Client: The target is a bacterial Relaxase/Mobilisation nuclease domain-containing protein: MDKDYDILKVIWHADGGDEYSTNATKYPSNEDCVGLRGYGVDADDPATAKMQFDSLSKYHGNEGKNEFIQFMISPLKETAPDAETAMEIADQVLDPLKDEYLILIGAHKKEHQKSDYHTHGYVGTTNLETGKMLHPTNKLNYAMAQRMADTIQKPVELVIERKNKSPEPDSSQNGGNNTEKKKDFTRIFYPHKNTND

The starting nanobody, numbered sequentially, is: QVKLQQSGGGLVQPGGSLRLSCAASESIAGIKVVGWYRQAPGNQRELVATIVRGGAVIYADSVKGRFTISRDNAKNTVYLQMNNLEPGDTAVYYCNLGTGHRYRPGDNYWGQGTQVTVSS

Predicted structure:
Amino acid sequence: MDKDYDILKVIWHADGGDEYSTNATKYPSNEDCVGLRGYGVDADDPATAKMQFDSLSKYHGNEGKNEFIQFMISPLKETAPDAETAMEIADQVLDPLKDEYLILIGAHKKEHQKSDYHTHGYVGTTNLETGKMLHPTNKLNYAMAQRMADTIQKPVELVIERKNKSPEPDSSQNGGNNTEKKKDFTRIFYPHKNTND
Amino acid sequence: QVKLQQSGGGLVQPGGSLRLSCAASESIAGIKVVGWYRQAPGNQRELVATIVRGGAVIYADSVKGRFTISRDNAKNTVYLQMNNLEPGDTAVYYCNLGTGHRYRPGDNYWGQGTQVTVSS
Repeated sequence: MDKDYDILKVIWHADGGDEYSTNATKYPSNEDCVGLRGYGVDADDPATAKMQFDSLSKYHGNEGKNEFIQFMISPLKETAPDAETAMEIADQVLDPLKDEYLILIGAHKKEHQKSDYHTHGYVGTTNLETGKMLHPTNKLNYAMAQRMADTIQKPVELVIERKNKSPEPDSSQNGGNNTEKKKDFTRIFYPHKNTND
Repeated sequence: QVKLQQSGGGLVQPGGSLRLSCAASESIAGIKVVGWYRQAPGNQRELVATIVRGGAVIYADSVKGRFTISRDNAKNTVYLQMNNLEPGDTAVYYCNLGTGHRYRPGDNYWGQGTQVTVSS
């Protein structure tokens, strides 16, 4: 109750399409952005990044399905005091996916009482080698949360949010108005001891 | 650090052909996405063709059937064969190597650009 956590939020949308991929590739580079990284996509040009994601998805027949998983990482101020640290945390957490999936990461500055920086990692769900879709299973989400906890050596709160529509990134402003939200899942992951330093 | 040297290009008449080359200074066998992009003056860069390491070969609709992307891993070179060229193909063409985690932190490598001009 009185303890704050570094947060990993997994956002998955039940539908996709051109509007969704357009919003997913544009949001990381919005006006709050203080850093960008792309793996297999050009992070510096949202229109190019969109073409890169869309072309792979279309080739494998995955267009219009769950084309992205968003990993939002909100570290505490003391964990990530600057944009480079926030980006490096996200980069390390997503590292296991880099060989097989297209990835776009945006670091944003948004001043809050507990967190000044967060990242939005968009993972295209079409596997580069097999064309099979990555699913945000508990196995995947728990592994990502555990990896974050081990990376930062602090407890991490995993939040899983599922939406039936809207390709826009989740907003904490005023949820529950026009679209029904699924109940969020939360769980705390503790780092393994680092005995080989 | 990978360096890309482009060659080919130039001025051709409509209906003509050109072959663009992009030679890498290091092995490209492990690069996960290789592509060609183009940019006309005053326009945004657009995707022309890409090869994904898993075998996918992807073309923009505007060049499908006219252009062929290929790569030769032994020569560390990527090619774009452009047939039946149209004035709308006039642009600077760039090759790009899209990296995986081996090239942290998310590096992308671009060639220097090759002008293609289709004019009668």

Consultant: Every structure and outcome here is a computed prediction, with no laboratory measurement behind it.

Client: What does G54P do to the nanobody?

Consultant: Its CDR2 residue Gly54 grazes target Leu128 and Glu129. Computed binding goes down. Binder Lys32 and Arg53 lose hydrogen bonds to the target backbone, perhaps because proline constrains the loop.

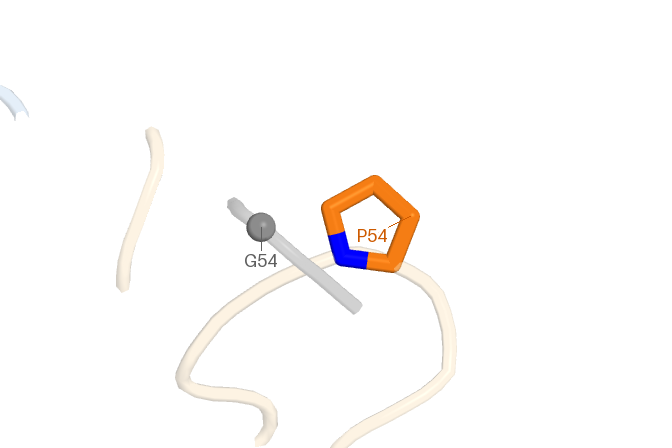
G54P, with old side chains gray and new ones orange; target residues, blue elsewhere, are too distant to draw. Here and below, any dashes link polar atoms that lie close in one sampled model; only those that persist from model to model count as bonds in the text.

Client: And A56Y, H101A and G106I?

Consultant: Binder Ala56 touches target Tyr59, binder His101 touches target Lys98, and the binder's Gly106 backbone hydrogen-bonds to target Tyr39. The variant is expected to reduce affinity sharply. No reliable pose emerges to explain why.

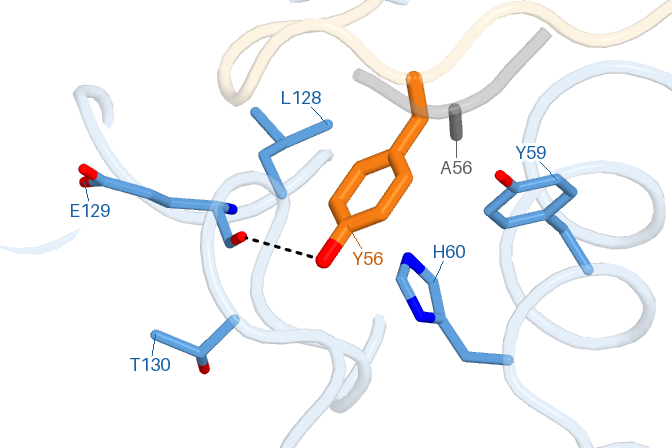
A56Y near target Tyr59, His60 and Glu129.

Client: What about K32R, G54E, T99R and H101R?

Consultant: Besides positions 54 and 101, this changes binder Lys32, hydrogen-bonded to the backbone of target Lys98 and Tyr101, and binder Thr99, backbone-paired with target Gly40. Computed binding falls steeply. The placement is uncertain, and no single substitution can be blamed.

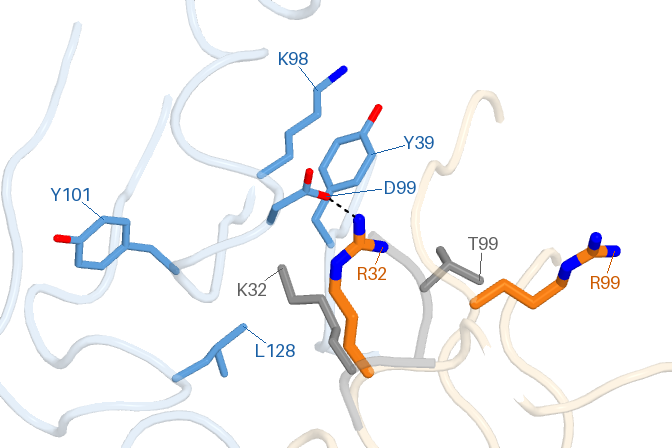
K32R and T99R with target Tyr39, Lys98 and Tyr101.

Client: How do A56K, H101R and R104Q fare?

Consultant: Binder Ala56 and His101 meet target Tyr59 and Lys98 respectively, while binder Arg104 has no regular partner. This set is predicted to destabilize the complex. The new contacts are too uncertain to interpret, and the starting design remains the baseline.

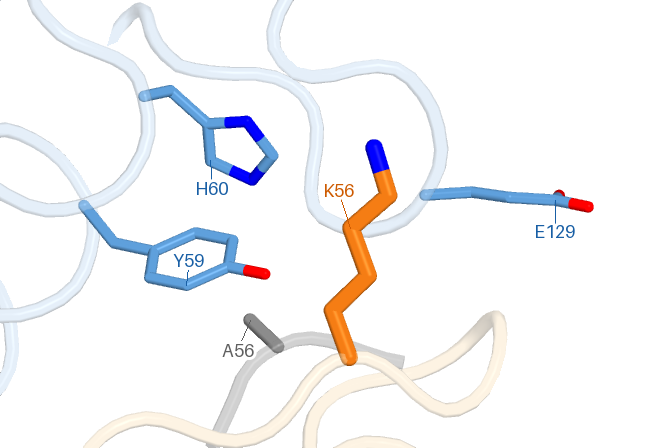
A56K near target Tyr59, His60 and Glu129.

Client: What about N108K alone?

Consultant: Asn108, in CDR3, hydrogen-bonds to the backbone of target Val41. The substitution is expected to enhance affinity and enters the baseline. The lysine finds no lasting partner, but the nanobody shifts, bringing its Val33 against target Gly40 and its Asn96 into a hydrogen bond with target Asp42. The benefit may come from that repositioning.

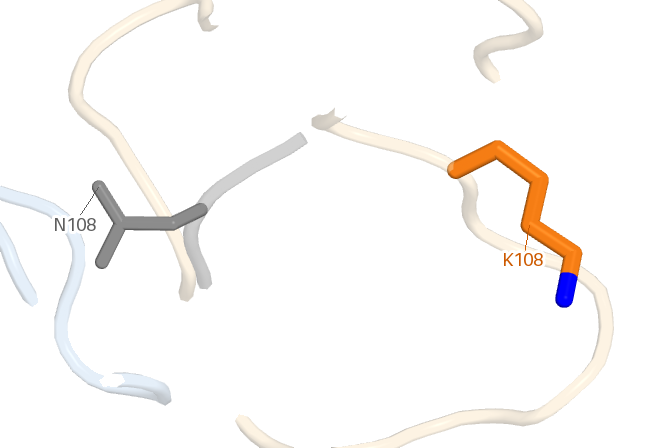
N108K, with no target residue near enough to draw.

Client: And A56K on that baseline?

Consultant: Binder Ala56 rests against target Tyr59. Computed binding drops sharply. The lysine only brushes target Glu129, the pose moves, and binder Lys32 loses contacts with target Lys98 and Leu128. With these neighbours, a long charged side chain seems to fit poorly.

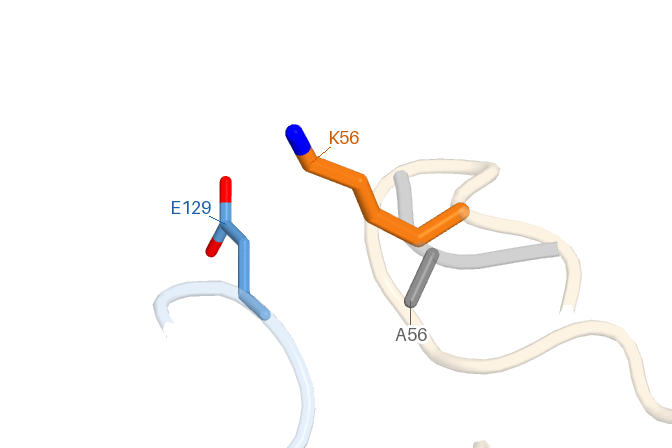
A56K beside target Glu129.

Client: What happens with V33I, G54K, I58L and H101G?

Consultant: Binder Val33 touches target Gly40, and binder Gly54 makes only glancing contact. Binder Ile58 lies against target Ser55 and Tyr59, and binder His101 against target Arg37 and Tyr39. The variant is predicted to destabilize the complex greatly. Binder Ile33 adds target Leu102, but binder Leu58 loses target Tyr59 and binder Gly101 holds nothing, losses that may outweigh the gain.

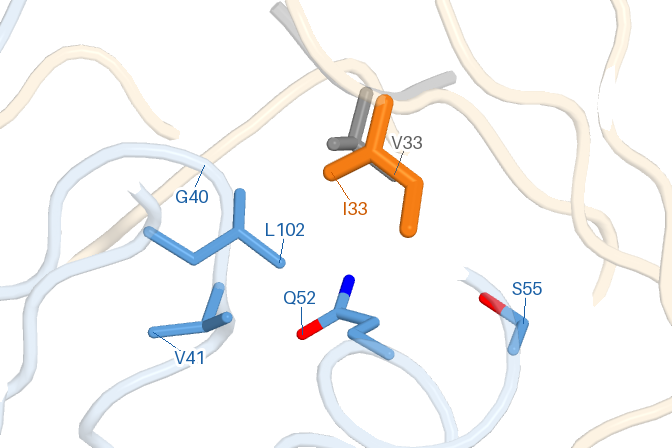
V33I with target Gly40, Val41 and Leu102.

Client: And I58L by itself?

Consultant: Ile58, in CDR2, spans Ser55 and Tyr59 on a target helix. Computed binding goes far down. Leucine keeps only the serine contact, and binder Asn96 loses its bond to target Asp42. Both side chains are hydrophobic, so their branching probably matters in this pose.

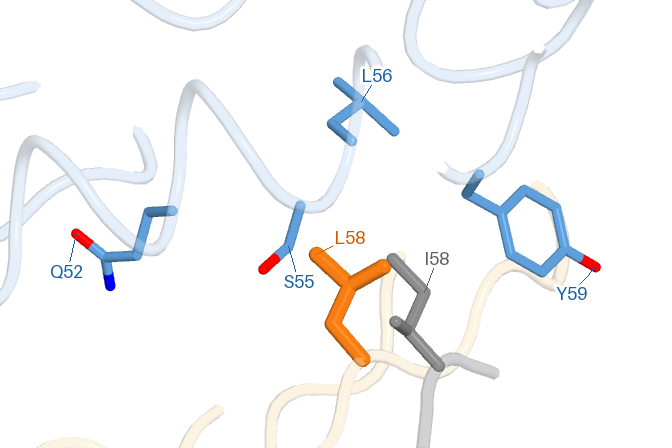
I58L with target Ser55, Leu56 and Tyr59.

Client: What of N96G, G98A and Y109A in CDR3?

Consultant: Binder Asn96 hydrogen-bonds to target Asp42 and Gln52, binder Gly98 pairs backbones with target Gly40 and Val41, and binder Tyr109 skims target Asp44. These changes are expected to reduce affinity greatly. The pose shifts, positions 96 and 109 disengage, and binder Ala98 merely leans on target Gly40. Lost hydrogen bonds are a plausible cause.

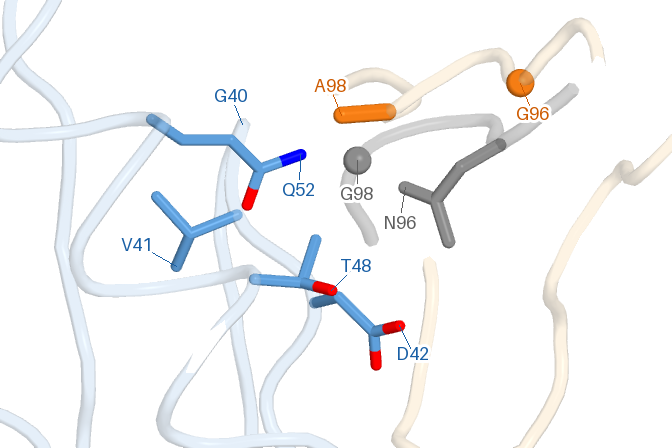
G98A and N96G with target Gly40, Asp42 and Gln52.

Client: And V57I, N96R, G98R and G100L?

Consultant: Binder Asn96 and Gly98 hold that same target loop, binder Gly100 pairs backbones with target Gly38, and binder Val57 grazes target Tyr59. Computed binding plunges. There is no dependable pose, so crowding by bulky side chains is only a guess.

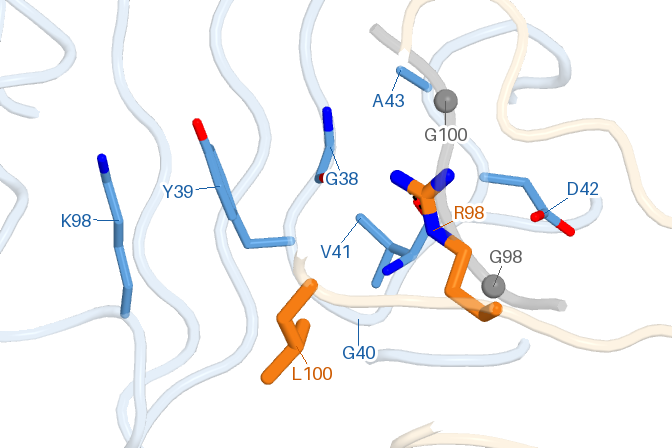
G98R and G100L with target Gly38, Gly40 and Val41.

Client: How about G98I, G100P and Y103R?

Consultant: Both glycines bond to the target backbone, while binder Tyr103 has no consistent contact. The complex is predicted to be strongly destabilized. Both pairings vanish as the pose shifts, and proline has no amide hydrogen to donate. New salt bridges from binder Lys108 to target Asp42 and Asp44 apparently cannot compensate.

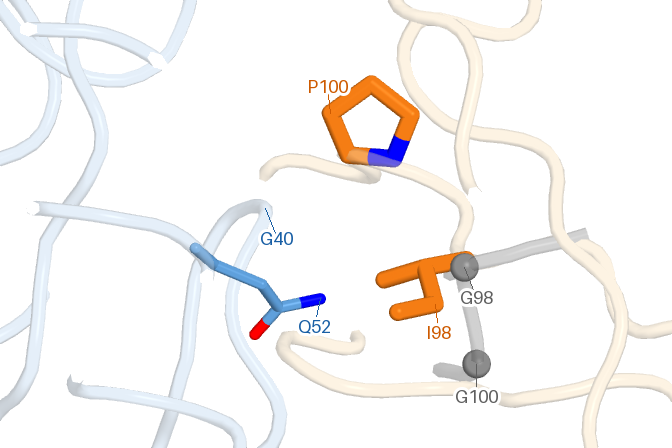
G98I and G100P with target Gly40 and Gln52.

Client: What do V33T, A56E, H101R and R102S do?

Consultant: Binder Val33 meets target Gly40, binder Ala56 target Tyr59, and binder His101 target Arg37 and Tyr39. Binder Arg102 brushes target Leu36 and Asp44. Expected affinity is much reduced. Hydrogen bonds form to target Gly40, Tyr59 and Gly38, but the shifted nanobody loses others from its Arg53, Asn96 and Gly100, seemingly a poor exchange.

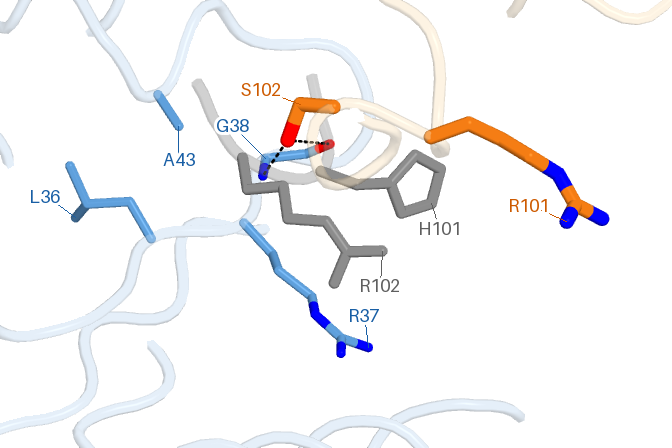
H101R and R102S with target Leu36, Arg37 and Gly38.

Client: And N96H, G98A and Y109V?

Consultant: Binder Asn96 and Gly98 bond along target Gly40 to Asp42, and binder Tyr109 skims target Asp44. Computed binding is essentially unchanged, so the baseline stays. Binder His96 keeps a hydrogen bond to target Asp42, and binder Ala98 sits against target Gly40 and Val41. That bond may explain the contrast with the earlier G98A variant, although position 109 differs too.

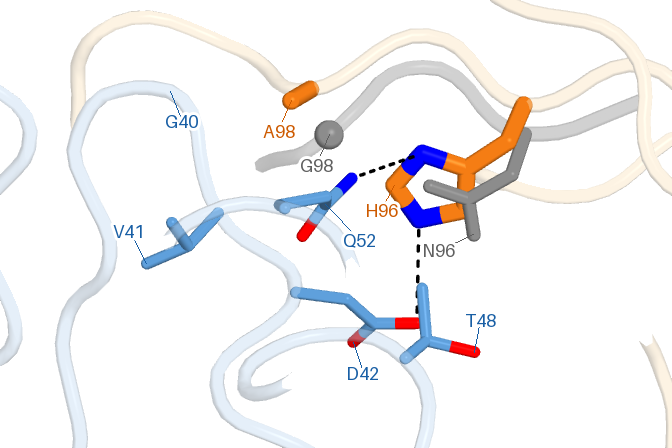
G98A and N96H with target Gly40, Val41 and Asp42.

Client: What about V52T, A56K, G100T and H101R?

Consultant: Binder Val52 and Ala56 touch target Leu56 and Tyr59 respectively, while binder Gly100 and His101 engage target Arg37 to Tyr39. The combination is predicted to stabilize the complex and becomes the baseline. In a shifted pose, binder Thr52 hydrogen-bonds to target Glu129 and binder Lys56 lies against it, while positions 100 and 101 loosen. A56K alone lowered computed binding, so the lysine probably depends on its companions.

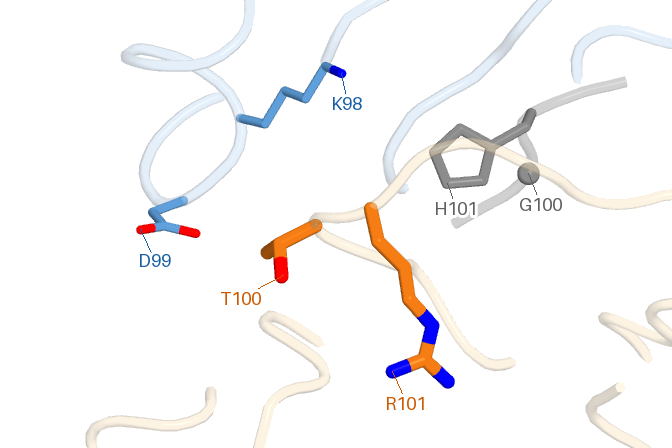
G100T and H101R with target Lys98 and Asp99.

Client: And G54L, I58L and K108N?

Consultant: Binder Gly54 grazes target Glu129, binder Ile58 touches target Tyr59, and binder Lys108 is unpartnered. Computed binding goes up, and all three carry forward. Binder Leu54 rests on target Glu129, and the restored binder Asn108 on target Val41 and Asp42. Binder Leu58 reaches target Leu56, Tyr59 and His60, suggesting that this pose suits leucine, though its contribution is not isolated.

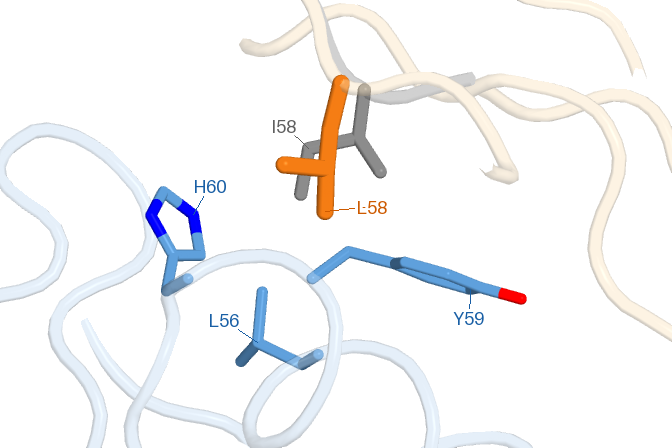
I58L with target Leu56, Tyr59 and His60.

Client: How do K32L, T100G and D107K fare?

Consultant: Lys32, in CDR1, bonds to the backbone of target Tyr39, Lys98 and Tyr101 and touches target Leu128. Binder Thr100 meets target Lys98, and binder Asp107 skims target Gly38. The variant is expected to enhance affinity and becomes the baseline. Binder Leu32 nestles against target Asp99 and Leu128, while positions 100 and 107 make only faint contact. Binder Thr99 regains its backbone bond with target Gly40, perhaps helped by the flexible glycine next door.

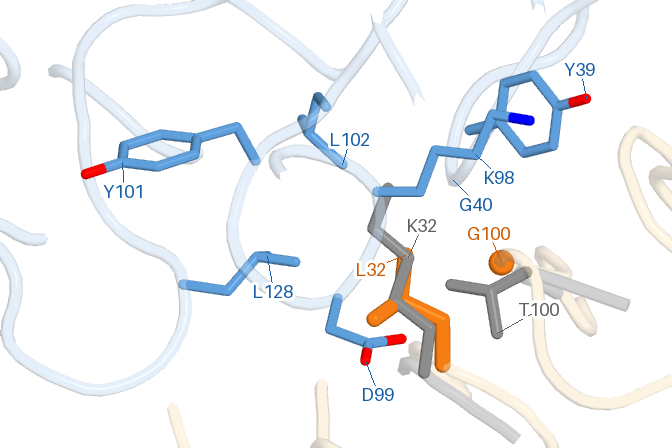
K32L and T100G with target Lys98, Asp99 and Leu128.

Client: Which design is best overall?

Consultant: That one, with a confidently modelled interface and computed binding far above the start. It carries K32L, V52T, G54L, A56K, I58L, H101R and D107K: QVKLQQSGGGLVQPGGSLRLSCAASESIAGILVVGWYRQAPGNQRELVATITRLGKVLYADSVKGRFTISRDNAKNTVYLQMNNLEPGDTAVYYCNLGTGRRYRPGKNYWGQGTQVTVSS

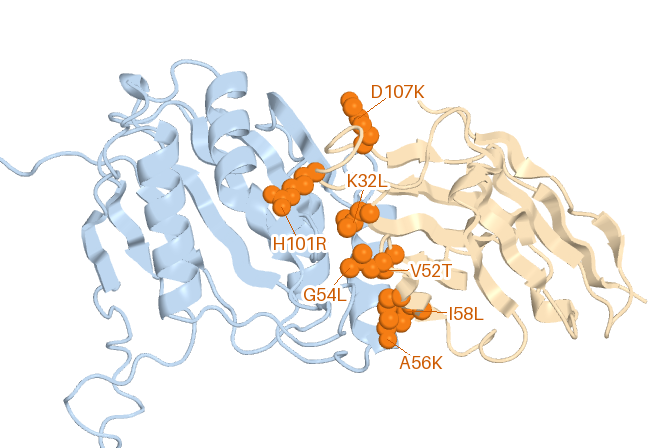
The final complex, target pale blue and binder pale orange, with side chains that differ from the start as orange spheres.

Client: What does this target want from a binder?

Consultant: The predictions favor aromatic or aliphatic side chains, binder Tyr37, Leu47 and Leu58, along the target helix from Met51 to His60. Around target Leu128 and Glu129, they favor binder leucines at 32 and 54, a small hydrogen-bonding residue at 52 and lysine at 56. Target Asp95 and Asp99 take positive charge: binder Arg101 forms salt bridges with both, and binder Arg102 with the latter. The target loop from Gly40 to Asp42 takes hydrogen bonds from the binder's Thr99 backbone, Asn108 and Trp110.

They disfavor proline at binder position 54, and combinations that put bulky residues at 98 or strip the side chain from 96. The retained substitutions all arrive in groups and are best transferred together, since A56K and I58L each sharply lower computed binding when made alone on an earlier baseline.